Substitution series in a minibinder designed against Crl

The target was the sigma factor-binding protein Crl from Enterobacterales.

Target sequence: MGLKSRLIKRFASLGPYLREDQCGDNRFFFDCLAVCVSIKPAPETREFWGWWLELDAQEQTLFYSYRFGLFDKAGNWLDEPIKEPEVQTKVRTTQQDFHIRLKNLVQELEPPFSLSERP

Starting minibinder sequence: QNSKEKTIMEIHRELASKNKKYSILSPKTLPIIISTLFELEEKGGTEKQAKETWKKLEKEFLN

The predicted pose of the binder on its target:
């Protein structure tokens, strides 16, 4: 079996961020709805500032790429710049906290993976 | 002297990480769960309320 079936449960344990339906054999997808834009609209139409992460496995290295933006009411990530400093800080904090947990987990795998930023 | 208290969203992260079905939630269901927790946070909800709210969400969407 491929790498996905071996790692999916471990990655799911990092928190409520893994999206299995967007993962592939050597690709893992995470996202975080970190800050609600407004609670005034109906719950299903609310939007969130946050981040998403793609991991691509090549041999024993996972290459990561974080992007930041808006989760819109249609359920799509947009590369909208986060302009409010308080929101930027909250979003960054969640991403940094997650990255620490990811780094610790991949170092503990057997065999361990290296974690490197995607070129 | 407590220099940092957990937010509702931090409590959610800890509780949700224990439920493996969270990772298969649809993109339409996920915002509903997260919105409910943000509403509680806006009201100044307690840790006890966060845990109670999570149990209801878990039963409704992740059971």
């Amino acid at each position: 079996m491929g790498l996905k079936s071996r790692l999916i449960k471990r990655f799911a344990s990092l928190g409520p961020y893994l999206r299995e339906d967007q993962c592939g054999d050597n690709r893992f997808f995470f996202d975080c709805l970190a800050v609600c834009v407004s609670i005034k609209p109906a719950p299903e139409t609310r939007e969130f500032w946050g981040w998403w992460l793609e991991l691509d496995a090549q041999e024993q290295t996972l290459f990561y790429s974080y992007r930041f933006g808006l989760f819109d009411k249609a359920g799509n990530w947009l590369d909208e710049p986060i302009k409010e400093p308080e929101v930027q800080t909250k979003v960054r904090t969640t991403q940094q906290d997650f990255h620490i947990r990811l780094k610790n987990l991949v170092q503990e795998l057997e065999p361990p993976f290296s974690l490197s930023e995607r070129p | 002297q407590n220099s940092k208290e957990k937010t509702i969203m931090e409590i959610h992260r800890e509780l949700a990480s224990k439920n493996k079905k969270y990772s298969i939630l649809s993109p339409k269901t996920l915002p509903i769960i997260i919105s409910t927790l943000f509403e509680l946070e806006e009201k100044g909800g307690t840790e006890k309320q966060a845990k109670e709210t999570w149990k209801k969400l878990e039963k409704e969407f992740l059971n």

All structures and binding outcomes described here were predicted computationally, and none was measured.

The first variant placed lysine in place of Arg13 and leucine in place of Glu39 in the binder, which was predicted to hurt binding greatly. In the starting design, Arg13 on helix 1 lay against target Pro16 and Tyr17, near the like-charged target Arg101, while Glu39 on helix 2 touched target Ile39 and formed a salt bridge with target Arg46. The variant could not be placed reliably on Crl. Loss of the salt bridge may have contributed, but the two mutations were not separated. The starting design remained the parent.

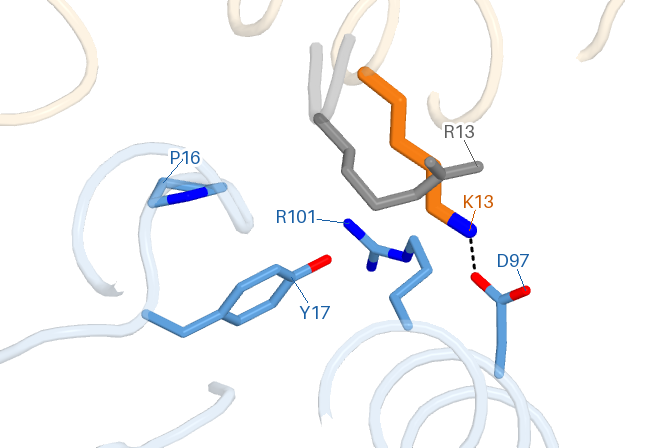
Lysine in place of binder Arg13, with the old side chain in gray, the new one in orange and target Pro16, Tyr17, Asp97 and Arg101 in blue. Dashes in these pictures mark polar contacts in a single prediction; only those that persist from model to model count as bonds in the text.

Given phenylalanine in place of Ser35, the variant was expected to fall short of the parent in binding. The serine, on helix 2, had hydrogen-bonded to the backbone of target Pro43 and rested against target Arg46. No dependable complex emerged, possibly because an aromatic ring did not fit where the helix ran so close to the target.

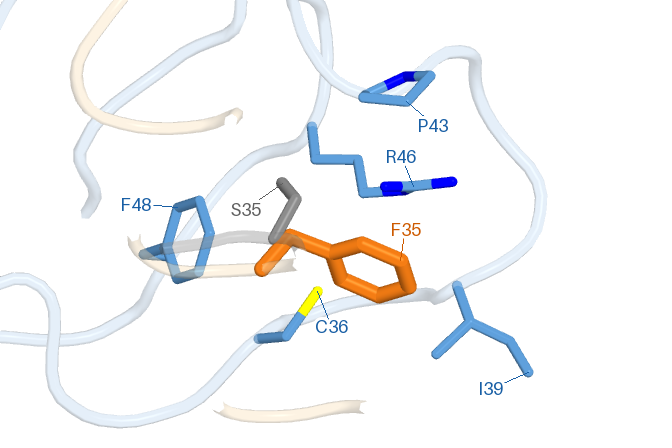
Phenylalanine in place of binder Ser35, with target Cys36, Ile39, Pro43, Arg46 and Phe48.

In a word, the predicted effect of leucine in place of Phe38 was neutral. The ring had reached from helix 2 across target strand residues Ala34, Val35, Cys36 and Phe48, of which leucine kept only Phe48. Among other shifts, binder Ile32 gained target Glu44 and binder Ser35 lost its hydrogen bond. A smaller hydrophobic side chain appeared adequate, but the mutation was not carried forward.

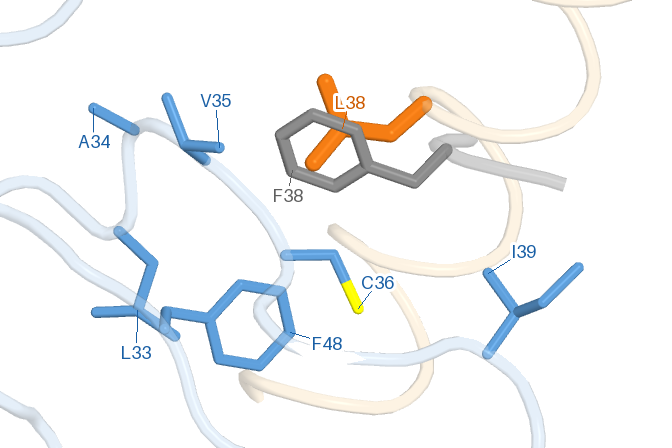
Leucine in place of binder Phe38, with target Ala34, Val35, Cys36 and Phe48.

Glutamate in place of Leu30, together with tyrosine in place of Glu39, seemed to hurt predicted binding. Leu30, on helix 2, had leaned on target Arg19 and Leu33, and the variant's binding mode was uncertain. Either a charge beside that target leucine or removal of the salt bridge to target Arg46 could have been responsible. The parent was kept.

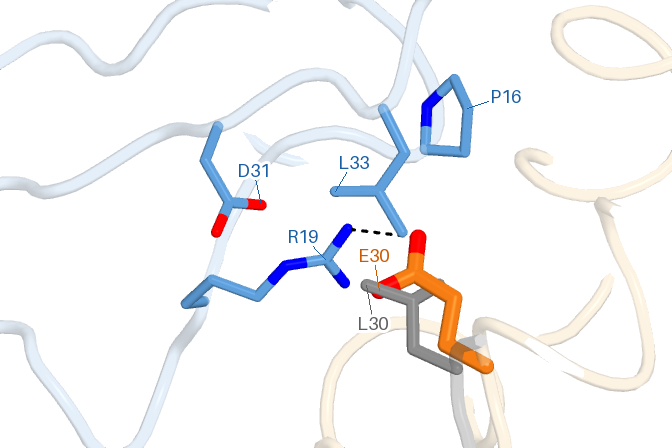
Glutamate in place of binder Leu30, with target Pro16, Arg19, Asp31 and Leu33.

With valine in place of Ser23, the variant was expected to bind less well than the parent. This loop serine had touched target Leu18 and held target Glu20 through both backbone and side-chain hydrogen bonding. The variant gave no reliable arrangement on the target. Valine lacks a hydroxyl, and its branching may also have disturbed the backbone pairing.

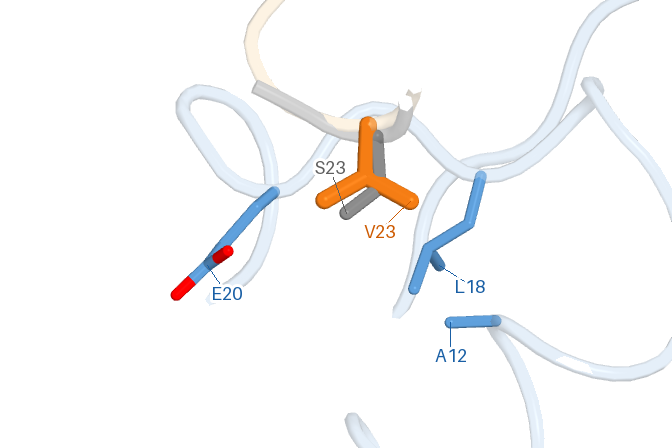
Valine in place of binder Ser23, with target Ala12, Leu18 and Glu20.

The prediction for glycine in place of Ser35 was, in a word, better. Glycine gave up the hydrogen bond to target Pro43 and only grazed target Ile39, Arg46 and Phe48. Binder Ile32 now settled against target Pro43 and Glu44, while binder Glu39 lost its packing against target Arg46 but kept the salt bridge. Removing the side chain may have let helix 2 seat more comfortably. This variant became the parent.

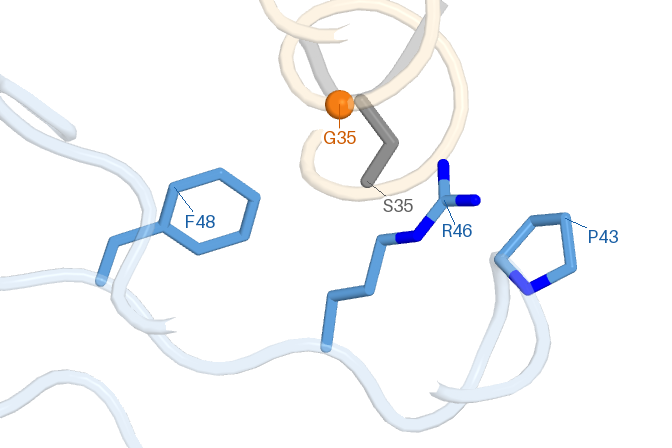
Glycine in place of binder Ser35, with target Pro43, Arg46 and Phe48.

Phenylalanine in place of Leu37 appeared to help predicted binding greatly. Neither residue at this helix 2 position made a lasting contact with Crl, and some contacts elsewhere were lost, including binder His12 with target Pro16 and binder Leu30 with target Leu33. The contacts therefore did not explain the gain, although better packing within the binder was one possibility. The mutation joined Gly35 in the new parent.

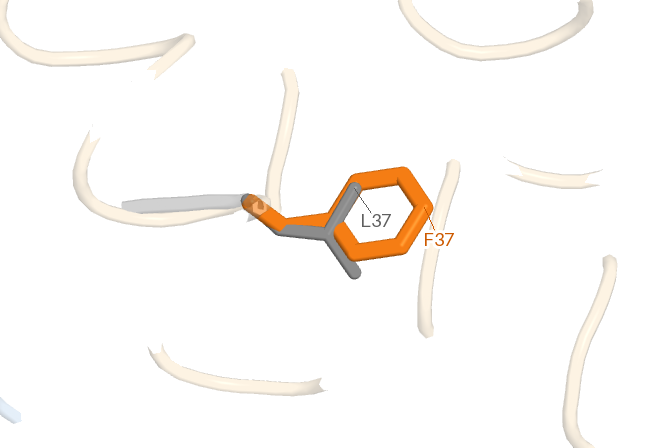
Phenylalanine in place of binder Leu37, with no target residue near enough to be drawn.

Given leucine in place of Ile32 and tyrosine in place of Phe38, the variant was expected to fall below the parent in binding. Leucine preserved the contacts with target Pro43 and Glu44. Tyrosine kept target Val35 and Cys36 but lost target Ala34 and Phe48, the latter now touched by binder Ile34. The added hydroxyl may have suited this largely nonpolar patch poorly, though neither mutation was tested alone.

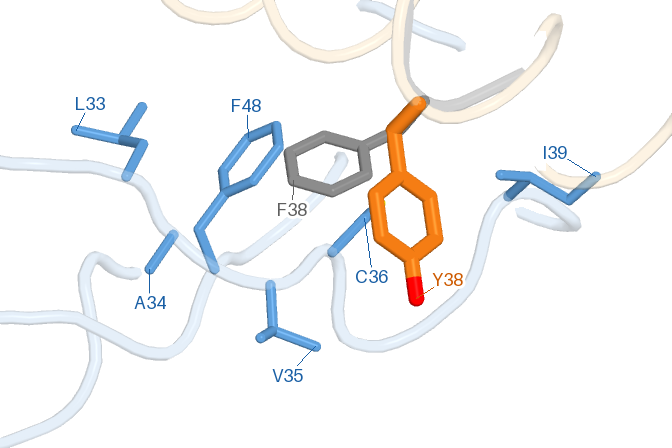
Tyrosine in place of binder Phe38, with target Ala34, Val35, Cys36 and Phe48.

Summed up in a word, the computed result for lysine in place of Ile34 was worse. Isoleucine had extended from helix 2 onto target Leu33. Lysine retained that contact, hydrogen-bonded to the same residue's backbone and also reached target Phe48. The cost of placing a charge among hydrophobic side chains plausibly outweighed these additions.

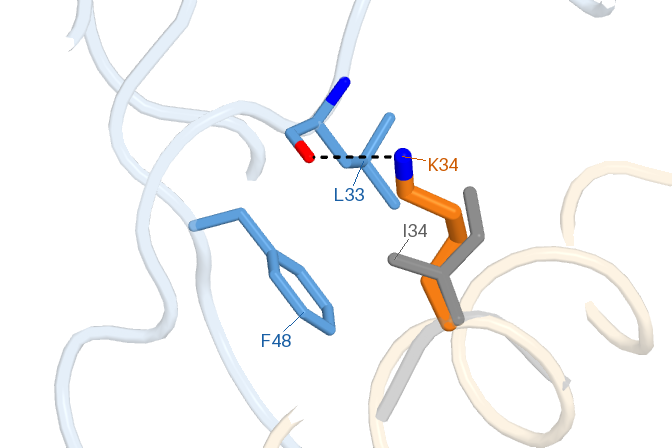
Lysine in place of binder Ile34, with target Leu33 and Phe48.

Asparagine in place of Glu39 was predicted to hurt binding severely. The parent's glutamate had lain against target Ile39 and paired with target Arg46, whereas the variant could not be positioned with confidence. Asparagine is shorter and uncharged, so this single mutation suggested that the charge of glutamate, its reach or both were important.

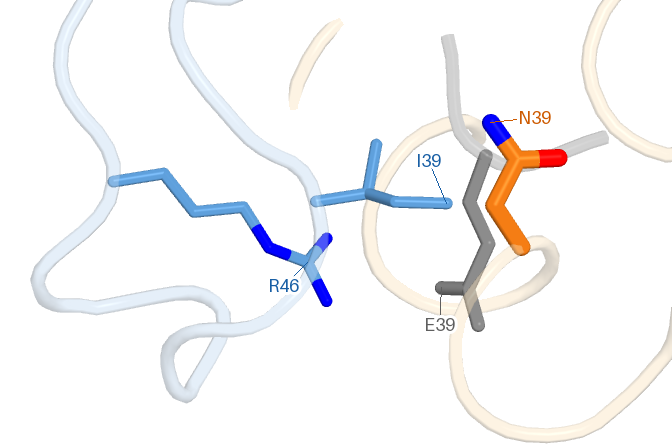
Asparagine in place of binder Glu39, with target Ile39 and Arg46.

With glutamate in place of Ile24 and lysine in place of Phe38, the variant was expected to fall far short of the parent. In the binder loop, packing against target Glu20 gave way to a close approach of like charges. Lysine hydrogen-bonded to the backbone of target Ala34 and touched target Cys36, but lost target Val35 and Phe48. Charge repulsion and lost hydrophobic packing were both plausible causes.

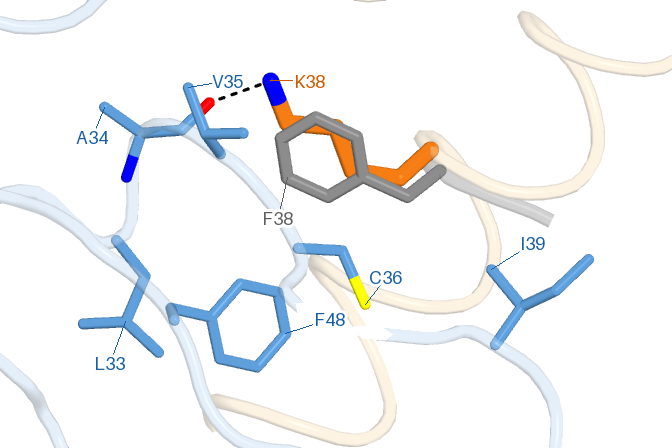
Lysine in place of binder Phe38, with target Ala34, Val35, Cys36 and Phe48.

In brief, the prediction for lysine in place of Ser17 with phenylalanine in place of Glu42 was far worse. Ser17, on helix 1, had only brushed target Gly15 and Pro16, and Glu42, on helix 2, had rested on target Ile39. Both replacements added bulk, but without a trustworthy model of the complex the loss could not be traced to either.

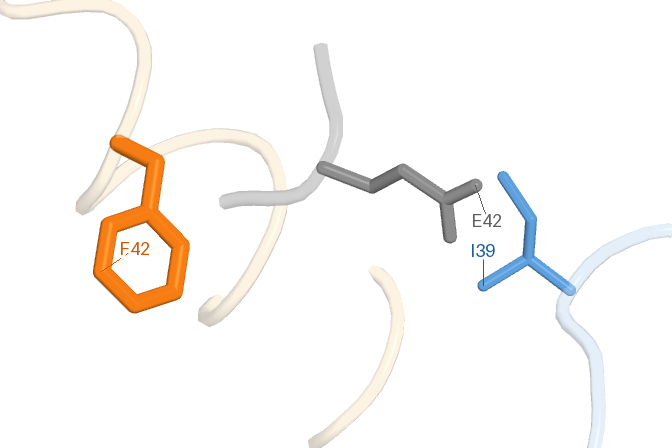
Phenylalanine in place of binder Glu42, overlaid on the parent's pose beside target Ile39.

Arginine in place of Ile32, combined with phenylalanine in place of Ile34, seemed to hurt modelled binding greatly. Arginine added a salt bridge to target Glu44 and a backbone hydrogen bond to target Pro43, while phenylalanine touched target Pro16 and Phe48 as well as Leu33. However, binder Ser23, Phe38 and Glu42 lost their packing against target Glu20, Phe48 and Ile39, respectively. The larger side chains may have made local contacts at the expense of the overall fit.

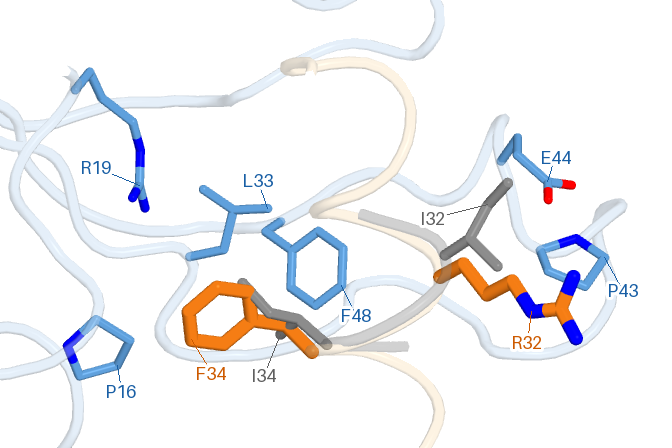
Phenylalanine in place of binder Ile34 and arginine in place of binder Ile32, with target Pro16, Leu33, Pro43, Glu44 and Phe48.

Given valine in place of Tyr22 and phenylalanine in place of Glu42, the variant was expected to bind far less well than the parent. The loop tyrosine had covered target Pro16 and the glutamate had met target Ile39, but the new contacts could not be assigned reliably. Both variants carrying Phe42 fared badly, which cast suspicion on that mutation without isolating it.

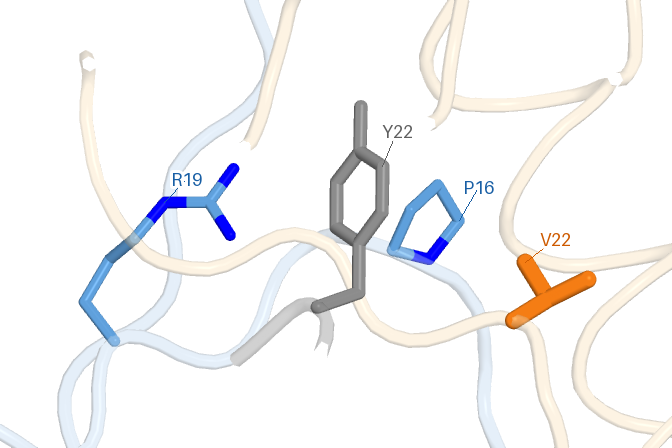
Valine in place of binder Tyr22, overlaid on the parent's pose with target Pro16 and Arg19.

The computed verdict on valine in place of Gly35 was, simply put, far worse. Where glycine had scarcely met target Arg46 and Phe48, valine pressed against both and against target Pro43. Meanwhile, binder Pro31, Ile32 and Glu39 lost contact with target Phe71, Pro43 and Ile39, respectively. This pattern suggested that the side chain acted as a wedge beneath helix 2.

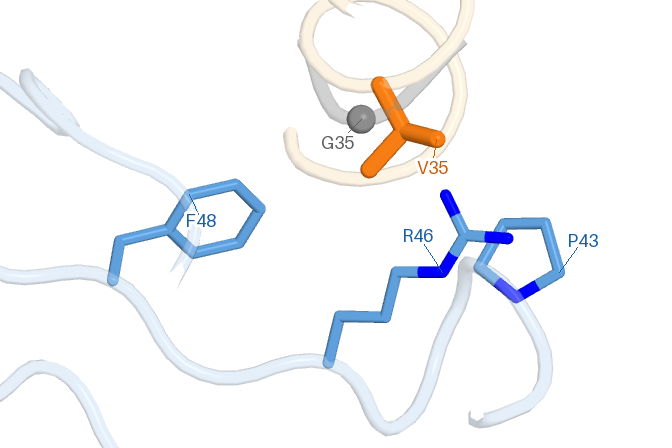
Valine in place of binder Gly35, with target Pro43, Arg46 and Phe48.

Tryptophan in place of Gly35 was predicted to weaken binding sharply. No credible bound arrangement was obtained. The space beside target Arg46 and Phe48 was presumably too small for an indole ring, in keeping with the results for phenylalanine and valine at this position.

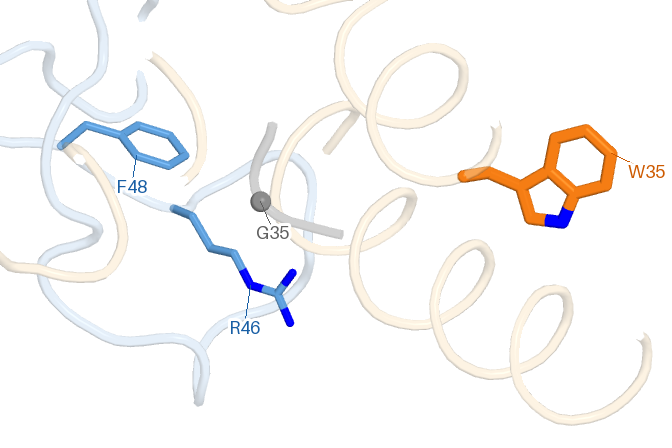
Tryptophan in place of binder Gly35, overlaid on the parent's pose with target Arg46 and Phe48.

With isoleucine in place of Phe38, the variant was expected to roughly equal the parent in binding. Isoleucine held on to target Cys36 and Phe48 while giving up target Ala34 and Val35. As with leucine, a nonpolar side chain that still reached target Phe48 seemed sufficient. The parent, with Phe38, was retained.

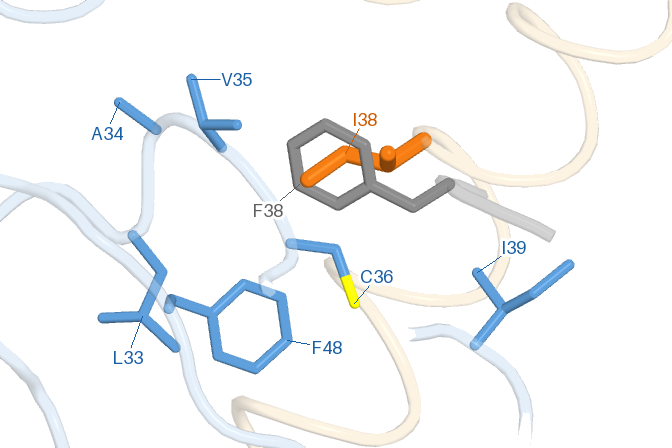
Isoleucine in place of binder Phe38, with target Ala34, Val35, Cys36 and Phe48.

In short, valine in place of Ile34 with aspartate in place of Gly35 was predicted to be far worse. In the parent, Ile34 had touched target Leu33 and Gly35 had skimmed target Arg46 and Phe48. The variant's placement was unresolved. Despite the nearby arginine, aspartate was the likelier cause, since other side chains at position 35 had been unfavorable, but it was not tested alone.

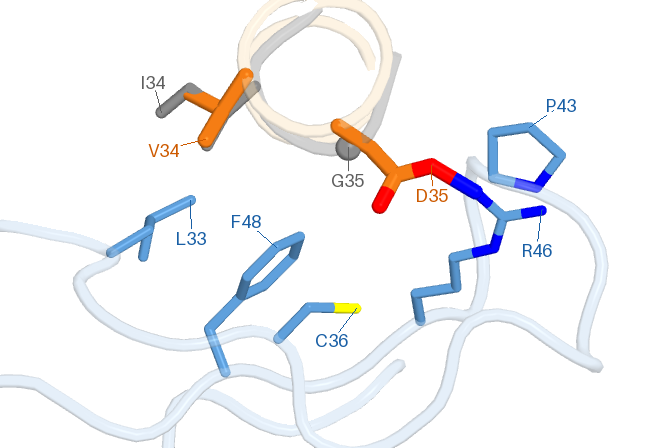
Valine in place of binder Ile34 and aspartate in place of binder Gly35, with target Leu33, Pro43, Arg46 and Phe48.

Lysine in place of Ile24, together with valine in place of Ile34, seemed to help predicted binding. Lysine kept the contact with target Glu20 and offered a complementary charge, although no salt bridge was seen. Valine touched target Phe48 as well as Leu33, and binder Leu30 regained target Leu33. Similar contact gains had appeared in poorer variants, and neither mutation could be credited separately. Both were carried forward.

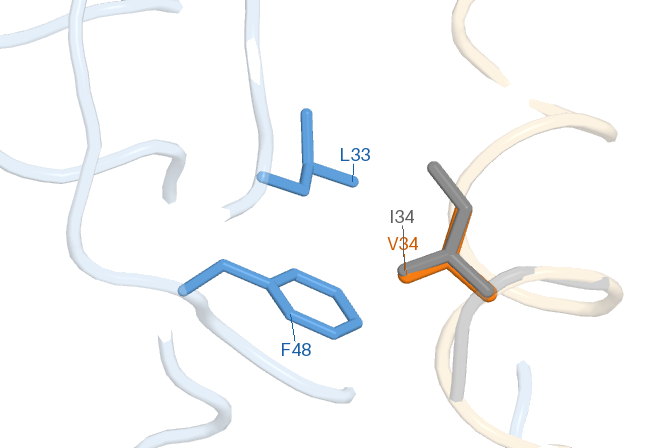
Valine in place of binder Ile34, with target Leu33 and Phe48.

The best design in the series thus carried Lys24, Val34, Gly35 and Phe37. It was predicted to bind far better than the starting design, and its interface was modelled with confidence.

Final minibinder sequence: QNSKEKTIMEIHRELASKNKKYSKLSPKTLPIIVGTFFELEEKGGTEKQAKETWKKLEKEFLN

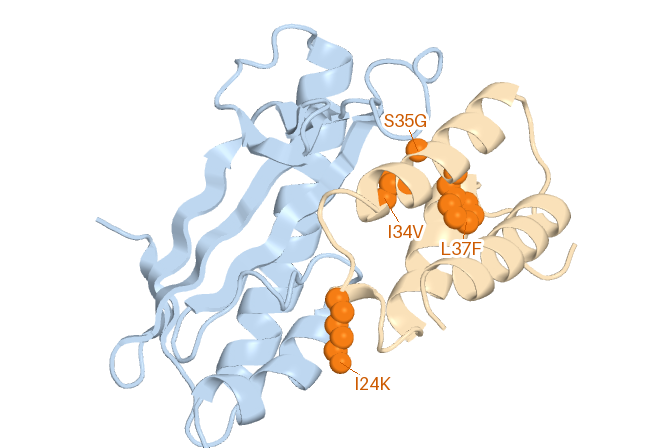
The final complex, with Crl in pale blue, the binder in pale orange and the side chains that differ from the starting design as orange spheres.

Overall, the predictions favored a binder that laid helix 2 across the nonpolar strand surface around target Leu33 and Phe48, using binder Leu30, Pro31, Val34 and Phe38, with Ile32 on the loop at target Pro43 and Glu44. On the binder, position 34 suited a compact aliphatic residue, position 35 did best as glycine, and position 38 accepted phenylalanine, leucine or isoleucine. Phenylalanine was strongly preferred to leucine at position 37 despite making no steady target contact. The favored polar anchors were binder Glu39, paired with target Arg46, and binder Ser23, bonded to target Glu20 with binder Lys24 alongside. Binder Arg13, Ala16 and Tyr22 completed the interface around target Pro16. The predictions disfavored bulk at binder position 35, lysine at 34, and the replacements tried for Glu39 and Ser23. On the weaker evidence of paired mutations, they also disfavored acidic residues at 24 or 30, tyrosine or lysine at 38, larger side chains at 32 and 34, and phenylalanine at 42.